Interviewer: The target is chloramphenicol acetyltransferase from Desulfovibrionaceae: MKTLDLHDWPRKSLYDYFRTLPSPHFSLTADVDVTALITKAKPRGIAPFSAVLYAVMRAANRIPEFRQRLDGPDVVEFDTVHPAPTVPIDGDRFAFCYFDYADRWPDFDHACARAIETGKQQTELKDDAAHRLDLVFTTCLPWLHFTSMHHPVQGPDDSFPRVAWGKFTEQNGRWTMPVNLQVHHALADGLHAGRFYQYMQETLDGFE

The starting nanobody, numbered sequentially along its chain, is: EVQLVESGGGLVQAGGSLRLSCVASGITLDDGDGAWYRQPPGNERDWVATIWYDLKIYADSVKGRFTVSRDNAKNTLYLQMNSLEPEDTATYYCWDNDYRIWGQGTLVTVSS

The predicted pose of the binder on its target:
């Protein structure tokens, strides 16, 4: 983790502007192609949940702006950011869980499976990560091919990236899912959002 | 104790049908990532079908002939196998990807 020197930061003027806004977040939803995942990777036993989450987290870790957080008057940048997905639990509820990002797929998949198992044993909603800034919050909505989404935030200084993905839908042999990305505009622009979708697509297409 | 127990295998004539069942205990299947695999004699274990929520996908060799389904009230995963061919002869295994466990397997023999 390092604290950014804001004095020479090329983004300083944009940062100052967006920090004055009461609702500085922006949200994008776009379809992502999962044909390779469904037709090639899943037959080899790759779990769709773990694979999509890996693609999200690999993309987020490749984008310095998605590793940056507001910390009072400072901006800090983490070397690595970690997944904090929701998992379904009894009674049509969900729990937050989180685990360490691993750059190699087999290690990520193993950690993800253990985190899901542990999370499903929770009986109440806990926020054991209340003091962590190095998380990316994610949600899977497998019942709905949504067209837009808005994530709740704790306030104008909440700088966590938030990602959701939805139902896989097939048309003419092509599989797609909606992916929503919500970020703090003081730290990131549409360019960084575009890179996120590009990097996700590269990872998803690269599953063999 | 967590277990997957397959049943419904046996000897059947080519063109016949079988329904395999996989009953889970110690875990709840719900809408989780469940699958069927098969191991032909002397060969590697091959993927057959997957169910996750309402997503159902199949290996090319069984598409149109096999159907995967789940009954959450019975905590059971099914594989309906129609138009069976001698090449479908294998031990069939149930797999739960969320808990990373295999069943014991059930033998299917398709005679010509």
């Amino acid at each position: 983790m390092k604290t950014l020197d804001l004095h020479d930061w090329p983004r300083k003027s944009l940062y100052d502007y967006f920090r004055t806004l009461p609702s500085p977040h922006f949200s994008l939803t776009a379809d992502v192609d999962v044909t390779a995942l469904i037709t090639k990777a899943k037959p080899r036993g790759i779990a769709p949940f773990s694979a999509v989450l890996y693609a999200v987290m690999r993309a987020a870790n490749r984008i310095p702006e998605f590793r940056q957080r507001l910390d009072g008057p400072d901006v800090v940048e983490f070397d690595t950011v970690h997944p904090a997905p929701t998992v379904p639990i009894d009674g049509d509820r969900f729990a937050f869980c989180y685990f360490d990002y691993a750059d190699r797929w087999p290690d990520f998949d193993h950690a993800c499976a253990r985190a899901i198992e542990t999370g499903k044993q929770q009986t109440e909603l806990k926020d054991d990560a209340a003091h962590r800034l190095d998380l990316v919050f994610t949600t899977c909505l497998p019942w709905l091919h949504f067209t837009s989404m808005h994530h709740p935030v704790q306030g104008p200084d909440d700088s966590f990236p938030r990602v959701a993905w939805g139902k896989f839908t097939e048309q003419n042999g092509r599989w797609t899912m909606p992916v929503n990305l919500q970020v703090h505009h003081a730290l990131a622009d549409g360019l960084h959002a575009g890179r996120f979708y590009q990097y996700m697509q590269e990872t998803l297409d690269g599953f063999e | 104790e967590v277990q997957l127990v397959e049943s419904g295998g046996g000897l059947v004539q080519a063109g016949g049908s079988l329904r395999l069942s996989c009953v889970a205990s110690g875990i709840t299947l719900d809408d989780g990532d469940g699958a069927w695999y098969r191991q032909p004699p002397g060969n590697e274990r091959d993927w057959v079908a997957t169910i996750w929520y309402d997503l159902k996908i199949y290996a090319d060799s069984v598409k149109g002939r096999f159907t995967v389904s789940r009954d959450n009230a019975k905590n059971t995963l099914y594989l309906q196998m129609n138009s069976l061919e001698p090449e479908d002869t294998a031990t069939y295994y149930c797999w739960d990807n969320d808990y990373r466990i295999w069943g014991q397997g059930t033998l299917v023999t398709v005679s010509s």

Designer: All structures and binding outcomes here are computed predictions, not measurements.

Interviewer: The binder's Thr50 rests against target Lys42, and its Tyr99 against target Glu117. Does Thr50Ser+Tyr99Asn reduce affinity?

Designer: No, it raises predicted affinity, and this variant becomes the parent for further mutations. Ser50 still meets Lys42, Asn99 has no steady partner, and binder Asp98 loses its salt bridge to target Lys120. These contacts don't explain the gain.

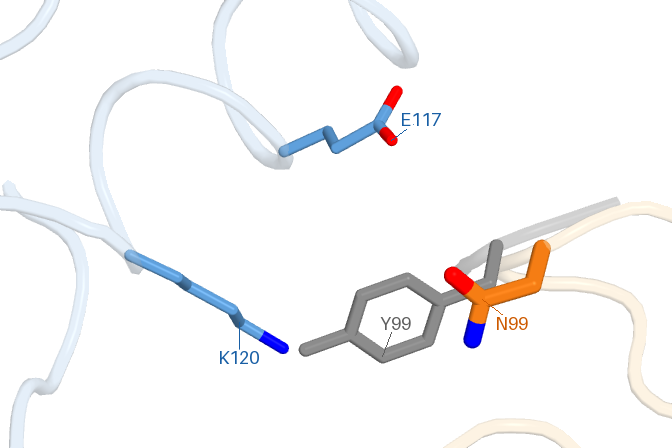
Tyr99Asn, with the old side chain gray, the new one orange, and target Glu117 and Lys120 blue. These views use one predicted model apiece and draw its polar contacts as dashes; the text follows the consensus of the predictions, so the two can differ.

Interviewer: Binder Leu55 lies against target Ile38, Phe168 and Trp175. Is Leu55Ser deleterious to binding?

Designer: No, it is predicted to be advantageous and carries forward. Serine retains only Trp175, binder Trp52 shifts, and the framework's Tyr37 gains a hydrogen bond to the backbone of target Pro43. A smaller residue may let the binder settle differently.

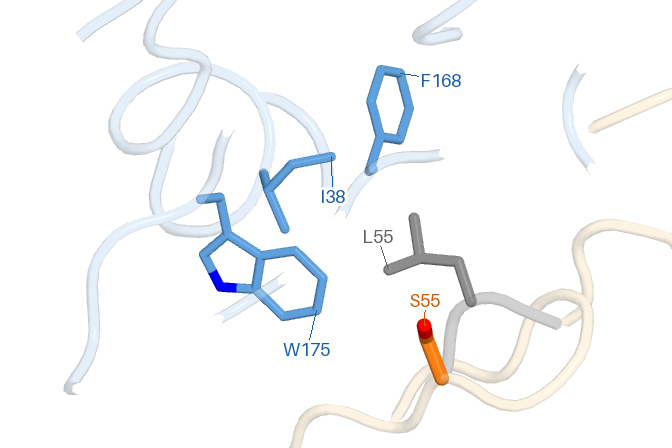
Leu55Ser beside target Ile38, Phe168 and Trp175.

Interviewer: Binder Ile57 grazes target Ile38 and Trp175, while binder Arg100 forms a salt bridge with target Asp109 and touches Ala113. Would you keep Ile57Tyr+Arg100Ser or drop it?

Designer: Drop it; predicted binding suffers badly, and no reliable docking emerges. The lost charge or tyrosine's bulk could be responsible.

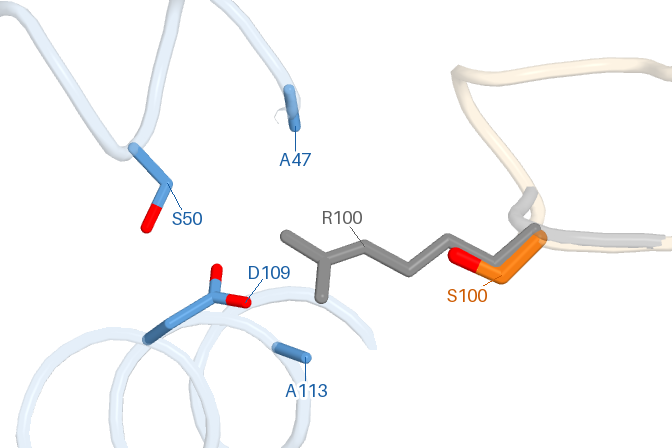
Arg100Ser laid onto the parent's pose, near target Ala47, Ser50, Asp109 and Ala113.

Interviewer: Asn97, in the binder's CDR3, touches target Ala47. Does Asn97Tyr reduce affinity?

Designer: No, modelled affinity rises, making this the parent. Tyrosine lies across target Lys42, Gly45, Ile46 and Ala47 and hydrogen-bonds to the Lys42 backbone, while binder Trp95 gains a hydrogen bond to the Gly45 backbone. The ring probably covers a loop surface that asparagine is too short to span.

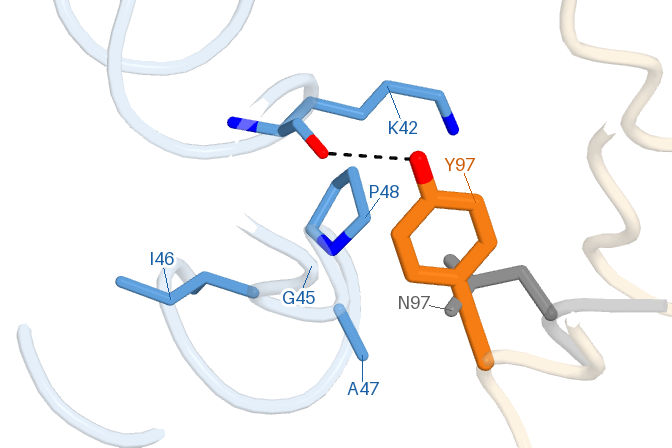
Asn97Tyr with target Lys42, Gly45, Ile46, Ala47 and Pro48.

Interviewer: In CDR2, Tyr53 sits on target Pro142 and Trp143, and Ser55 brushes target Lys167. Is Tyr53Met+Ser55Ala deleterious?

Designer: Yes, severely so in the prediction, which cannot place the binder with confidence. Methionine may be a poor substitute for a flat ring against proline and tryptophan, but the serine's hydroxyl disappears too.

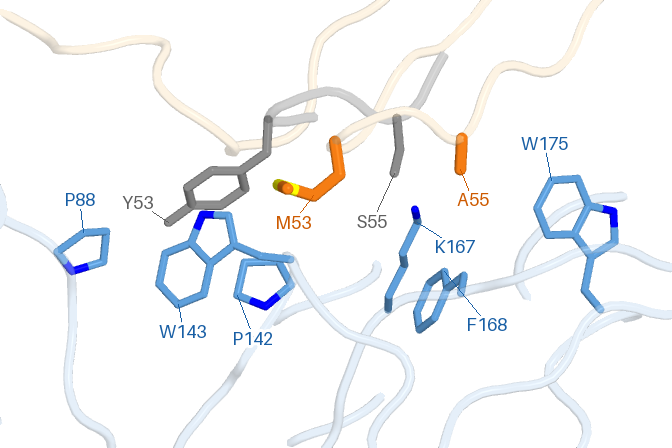
Tyr53Met+Ser55Ala near target Pro142, Trp143, Lys167 and Phe168.

Interviewer: Binder Tyr97 covers target Lys42 and the nearby loop; binder Arg100 engages the target's Ser50, Asp109 and Ala113. Keep Tyr97Arg+Arg100Gly or drop it?

Designer: Drop it; computed binding is far worse, with no dependable pose. Two likely anchors go together, so neither takes the blame alone.

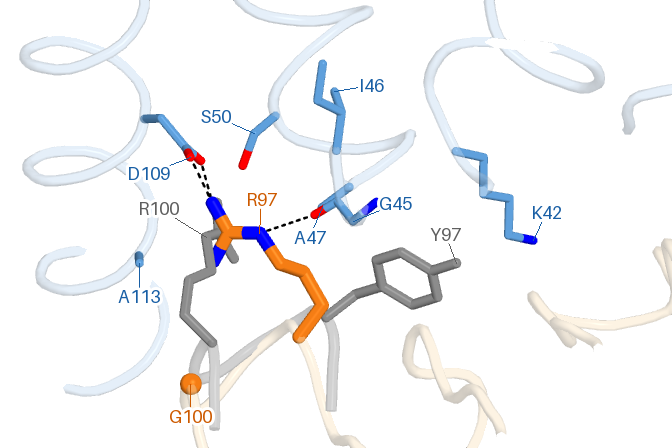
Tyr97Arg+Arg100Gly with target Lys42, Gly45, Ala47, Ser50 and Asp109.

Interviewer: Does Arg100Ser alone, replacing the partner of target Asp109, reduce affinity?

Designer: Yes, predicted affinity falls sharply, and the binder's placement becomes uncertain. This isolates the arginine: serine presumably lacks both the reach and the positive charge to hold Asp109.

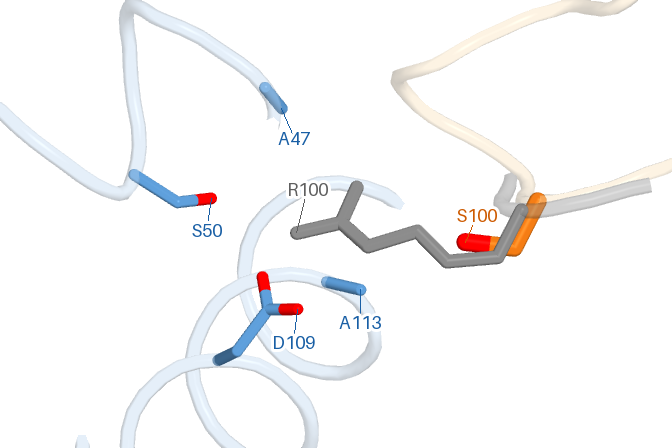
Arg100Ser beside target Ala47, Ser50, Asp109 and Ala113.

Interviewer: Binder Trp52 contacts target Phe49, Cys140 and Phe168. Is Trp52Tyr deleterious?

Designer: No, it is predicted to be about neutral, and the parent retains tryptophan. Tyrosine exchanges those partners for target Pro142, suggesting that either aromatic ring can find nonpolar surface here.

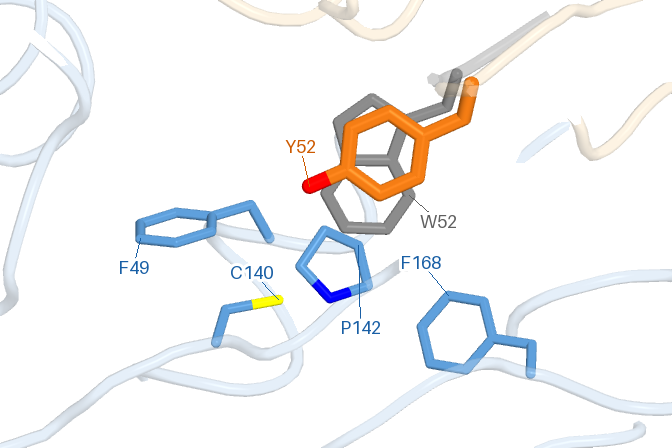
Trp52Tyr among target Phe49, Cys140, Pro142 and Phe168.

Interviewer: The binder's Ser50 just reaches target Lys42, and its Ile57 leans on target Trp175. Would you keep Ser50Thr+Ile57Leu?

Designer: Drop it; modelled binding suffers greatly. Thr50 presses on Lys42, Leu57 moves to target Ile38, and binder Trp52 trades target Cys140 and Phe168 for Ile38, Lys42 and Trp175. Even conservative mutations may unsettle a neighbour's packing.

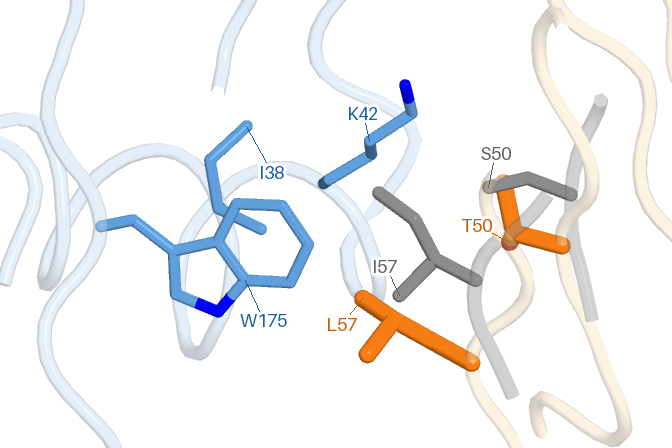
Ser50Thr+Ile57Leu with target Ile38, Lys42 and Trp175.

Interviewer: In this parent, Asp98 forms a salt bridge with target Lys120, and Asn99 skims target Arg114 and Glu117. Does Asp98Thr+Asn99Tyr reduce affinity?

Designer: No, expected affinity rises, and this becomes the parent. Thr98 only grazes target Ala113, Ile116 and Lys120, while the restored Tyr99 rests on Glu117. Its packing against the helix may outweigh losing the bridge and binder Trp95's hydrogen bond, though either mutation could supply the gain.

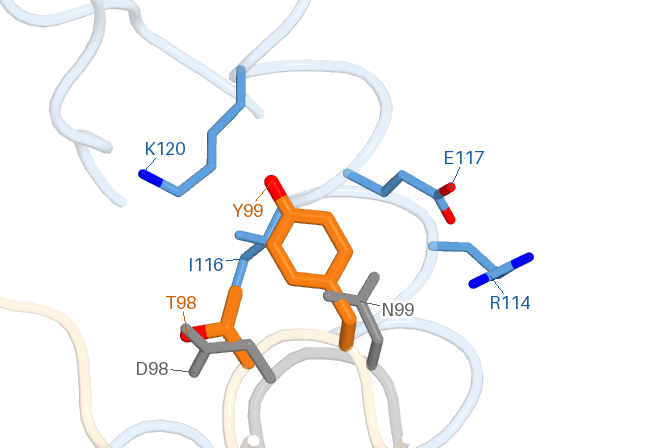
Asp98Thr+Asn99Tyr beside target Arg114, Ile116, Glu117 and Lys120.

Interviewer: Binder Thr98 makes those light contacts, and Arg100 still holds target Asp109 and Ala113. Is Thr98Ser+Arg100Phe deleterious?

Designer: Yes, it is predicted to be very harmful, leaving no trustworthy complex. Phenylalanine offers bulk but cannot form a salt bridge, which is the likely problem, although Ser98 may contribute.

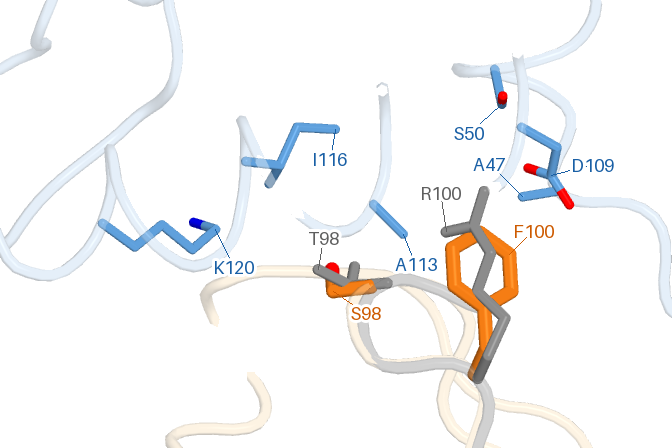
Thr98Ser+Arg100Phe laid onto the parent's pose, near target Asp109, Ala113, Ile116 and Lys120.

Interviewer: Binder Ser55 brushes target Lys167 and Phe168, while Tyr97 spans target Lys42, Gly45, Ile46 and Ala47. Keep Ser55Leu+Tyr97Glu or drop it?

Designer: Drop it; predicted binding is much poorer. Leu55 meets target Phe168 and Trp175, but Glu97 retains only Ala47, and binder Tyr37 loses its hydrogen bonds to the target backbone. A new salt bridge from binder Asp30 to target Lys120 doesn't compensate. A carboxylate probably suits the loop's backbone carbonyls poorly, and leucine may add to the harm.

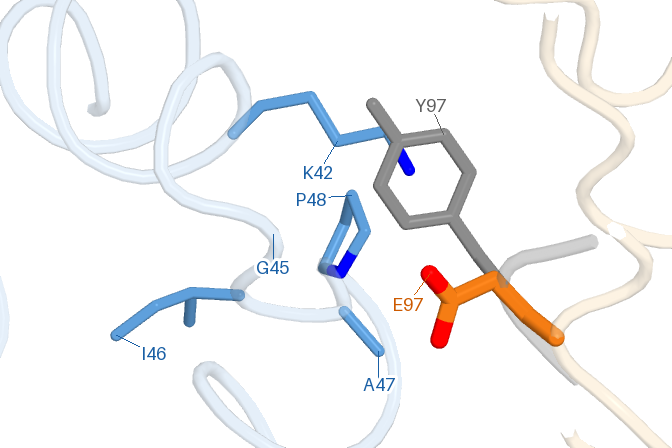
Tyr97Glu with target Lys42, Gly45, Ile46, Ala47 and Pro48.

Interviewer: Given serine's faint contact with target Lys167 and Phe168, does Ser55Tyr reduce affinity?

Designer: Yes, computed affinity drops, although tyrosine lies against both and against target Trp175. Serine also beats leucine here, so bulk may keep the rest of the binder from seating well.

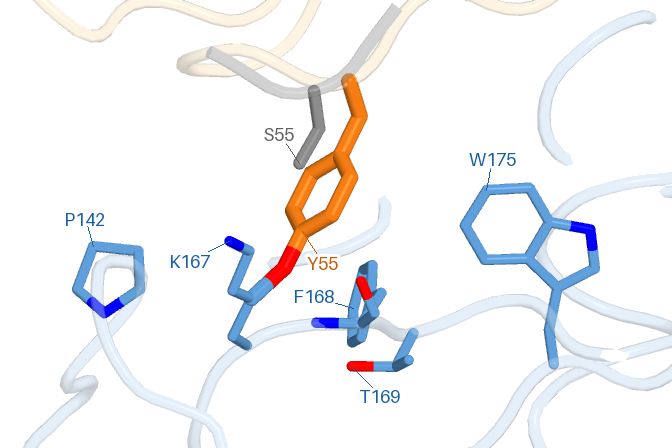
Ser55Tyr near target Lys167, Phe168 and Trp175.

Interviewer: Binder Asp54 has no consistent partner, and Ile57 touches target Trp175. Is Asp54Gly+Ile57Val deleterious?

Designer: Yes, strongly, according to the prediction. Gly54 stays unpartnered, Val57 meets target Ile38 and Trp175, and binder Ser55 hydrogen-bonds to the backbone of target Phe168. However, target Lys42 loses its salt bridge with binder Asp33 and its hydrogen bond with Tyr97. CDR2 may rearrange at the expense of more valuable contacts.

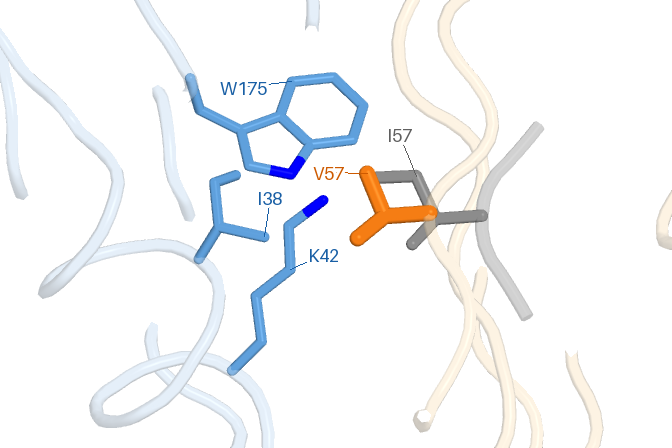
Ile57Val beside target Ile38, Lys42 and Trp175.

Interviewer: With Thr98 and Tyr99 now beside it, binder Arg100 still pairs with target Asp109. Would you keep Arg100Ser in this background?

Designer: Drop it; modelled binding again suffers heavily, without a convincing pose. The new neighbours apparently cannot make up for the salt bridge.

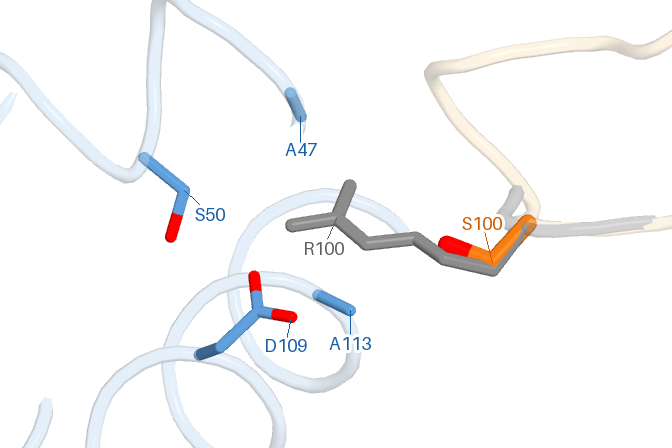
Arg100Ser overlaid on the parent's pose, with target Ala47, Ser50, Asp109 and Ala113.

Interviewer: Binder Ser55 skims target Lys167 and Phe168, and Arg100 meets target Asp109 and Ala113. Does Ser55Leu+Arg100Gly reduce affinity?

Designer: Yes, predicted affinity falls steeply, and no clear binding mode remains. Added bulk at 55 and the missing arginine plausibly both hurt.

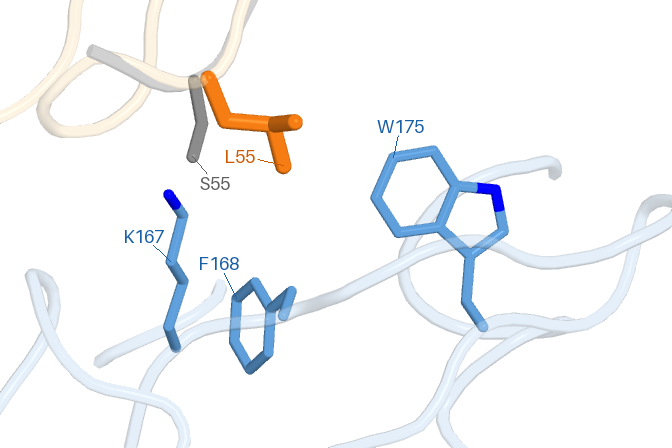
Ser55Leu laid onto the parent's pose, near target Lys167, Phe168 and Trp175.

Interviewer: Asp33, in CDR1, forms a salt bridge with target Lys42, while Thr98 grazes target Ala113, Ile116 and Lys120. Is Asp33Leu+Thr98Ala deleterious?

Designer: Yes, the computed loss is large, and the docking is unreliable. Leucine cannot balance the lysine's charge, a likely cause, but Ala98's share is unknown.

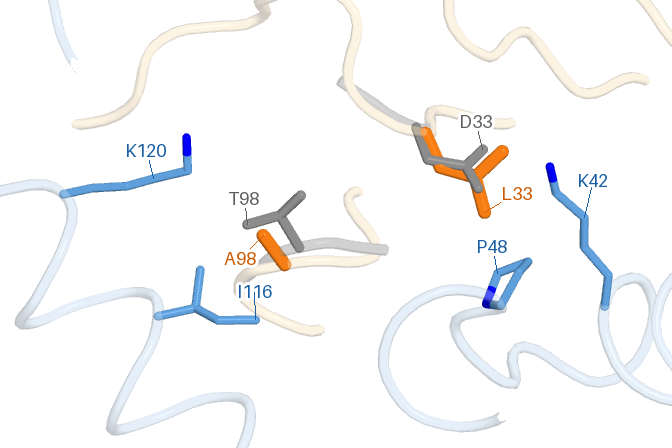
Asp33Leu+Thr98Ala overlaid on the parent's pose, with target Lys42, Pro48, Ile116 and Lys120.

Interviewer: Which design is best overall?

Designer: The parent carrying Thr50Ser+Leu55Ser+Asn97Tyr+Asp98Thr, with Tyr99 restored. Its interface is confidently modelled, and it is predicted to bind far better than the start: EVQLVESGGGLVQAGGSLRLSCVASGITLDDGDGAWYRQPPGNERDWVASIWYDSKIYADSVKGRFTVSRDNAKNTLYLQMNSLEPEDTATYYCWDYTYRIWGQGTLVTVSS

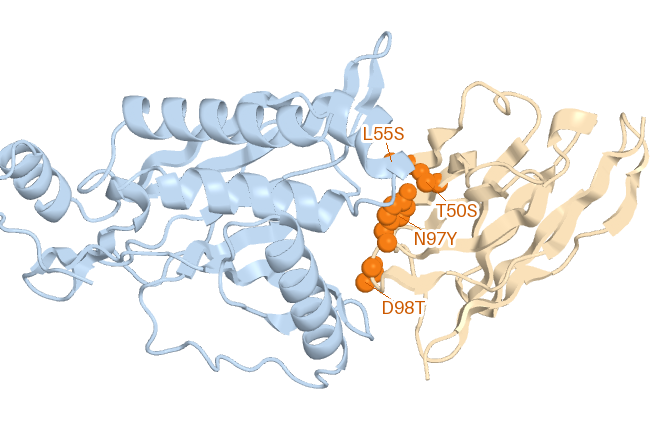
The final complex, with the target pale blue, the binder pale orange, and side chains that differ from the start as orange spheres.

Interviewer: What does this target want from a binder?

Designer: Most clearly, the predictions favor arginine at binder position 100 to pair with target Asp109, tyrosine at 97 to cover target Lys42 and the adjoining loop, and a small serine at 55. At 52, tryptophan and tyrosine fare similarly on the nonpolar patch around target Pro142 and Phe168.

Paired mutations give less direct support for Asp33 opposite target Lys42, Tyr53 on target Pro142 and Trp143, Ile57 on target Trp175, and Tyr99 on target Glu117, along with binder Ser50 and Thr98. The binder's unchanged Tyr37, Trp47 and Trp95 complete the interface around target Pro43 and Gly45.

The predictions argue against replacing Arg100, enlarging residue 55 and, less certainly, putting a charge at 97 or disturbing the bonds to target Lys42. Extra contacts alone don't guarantee better predicted binding.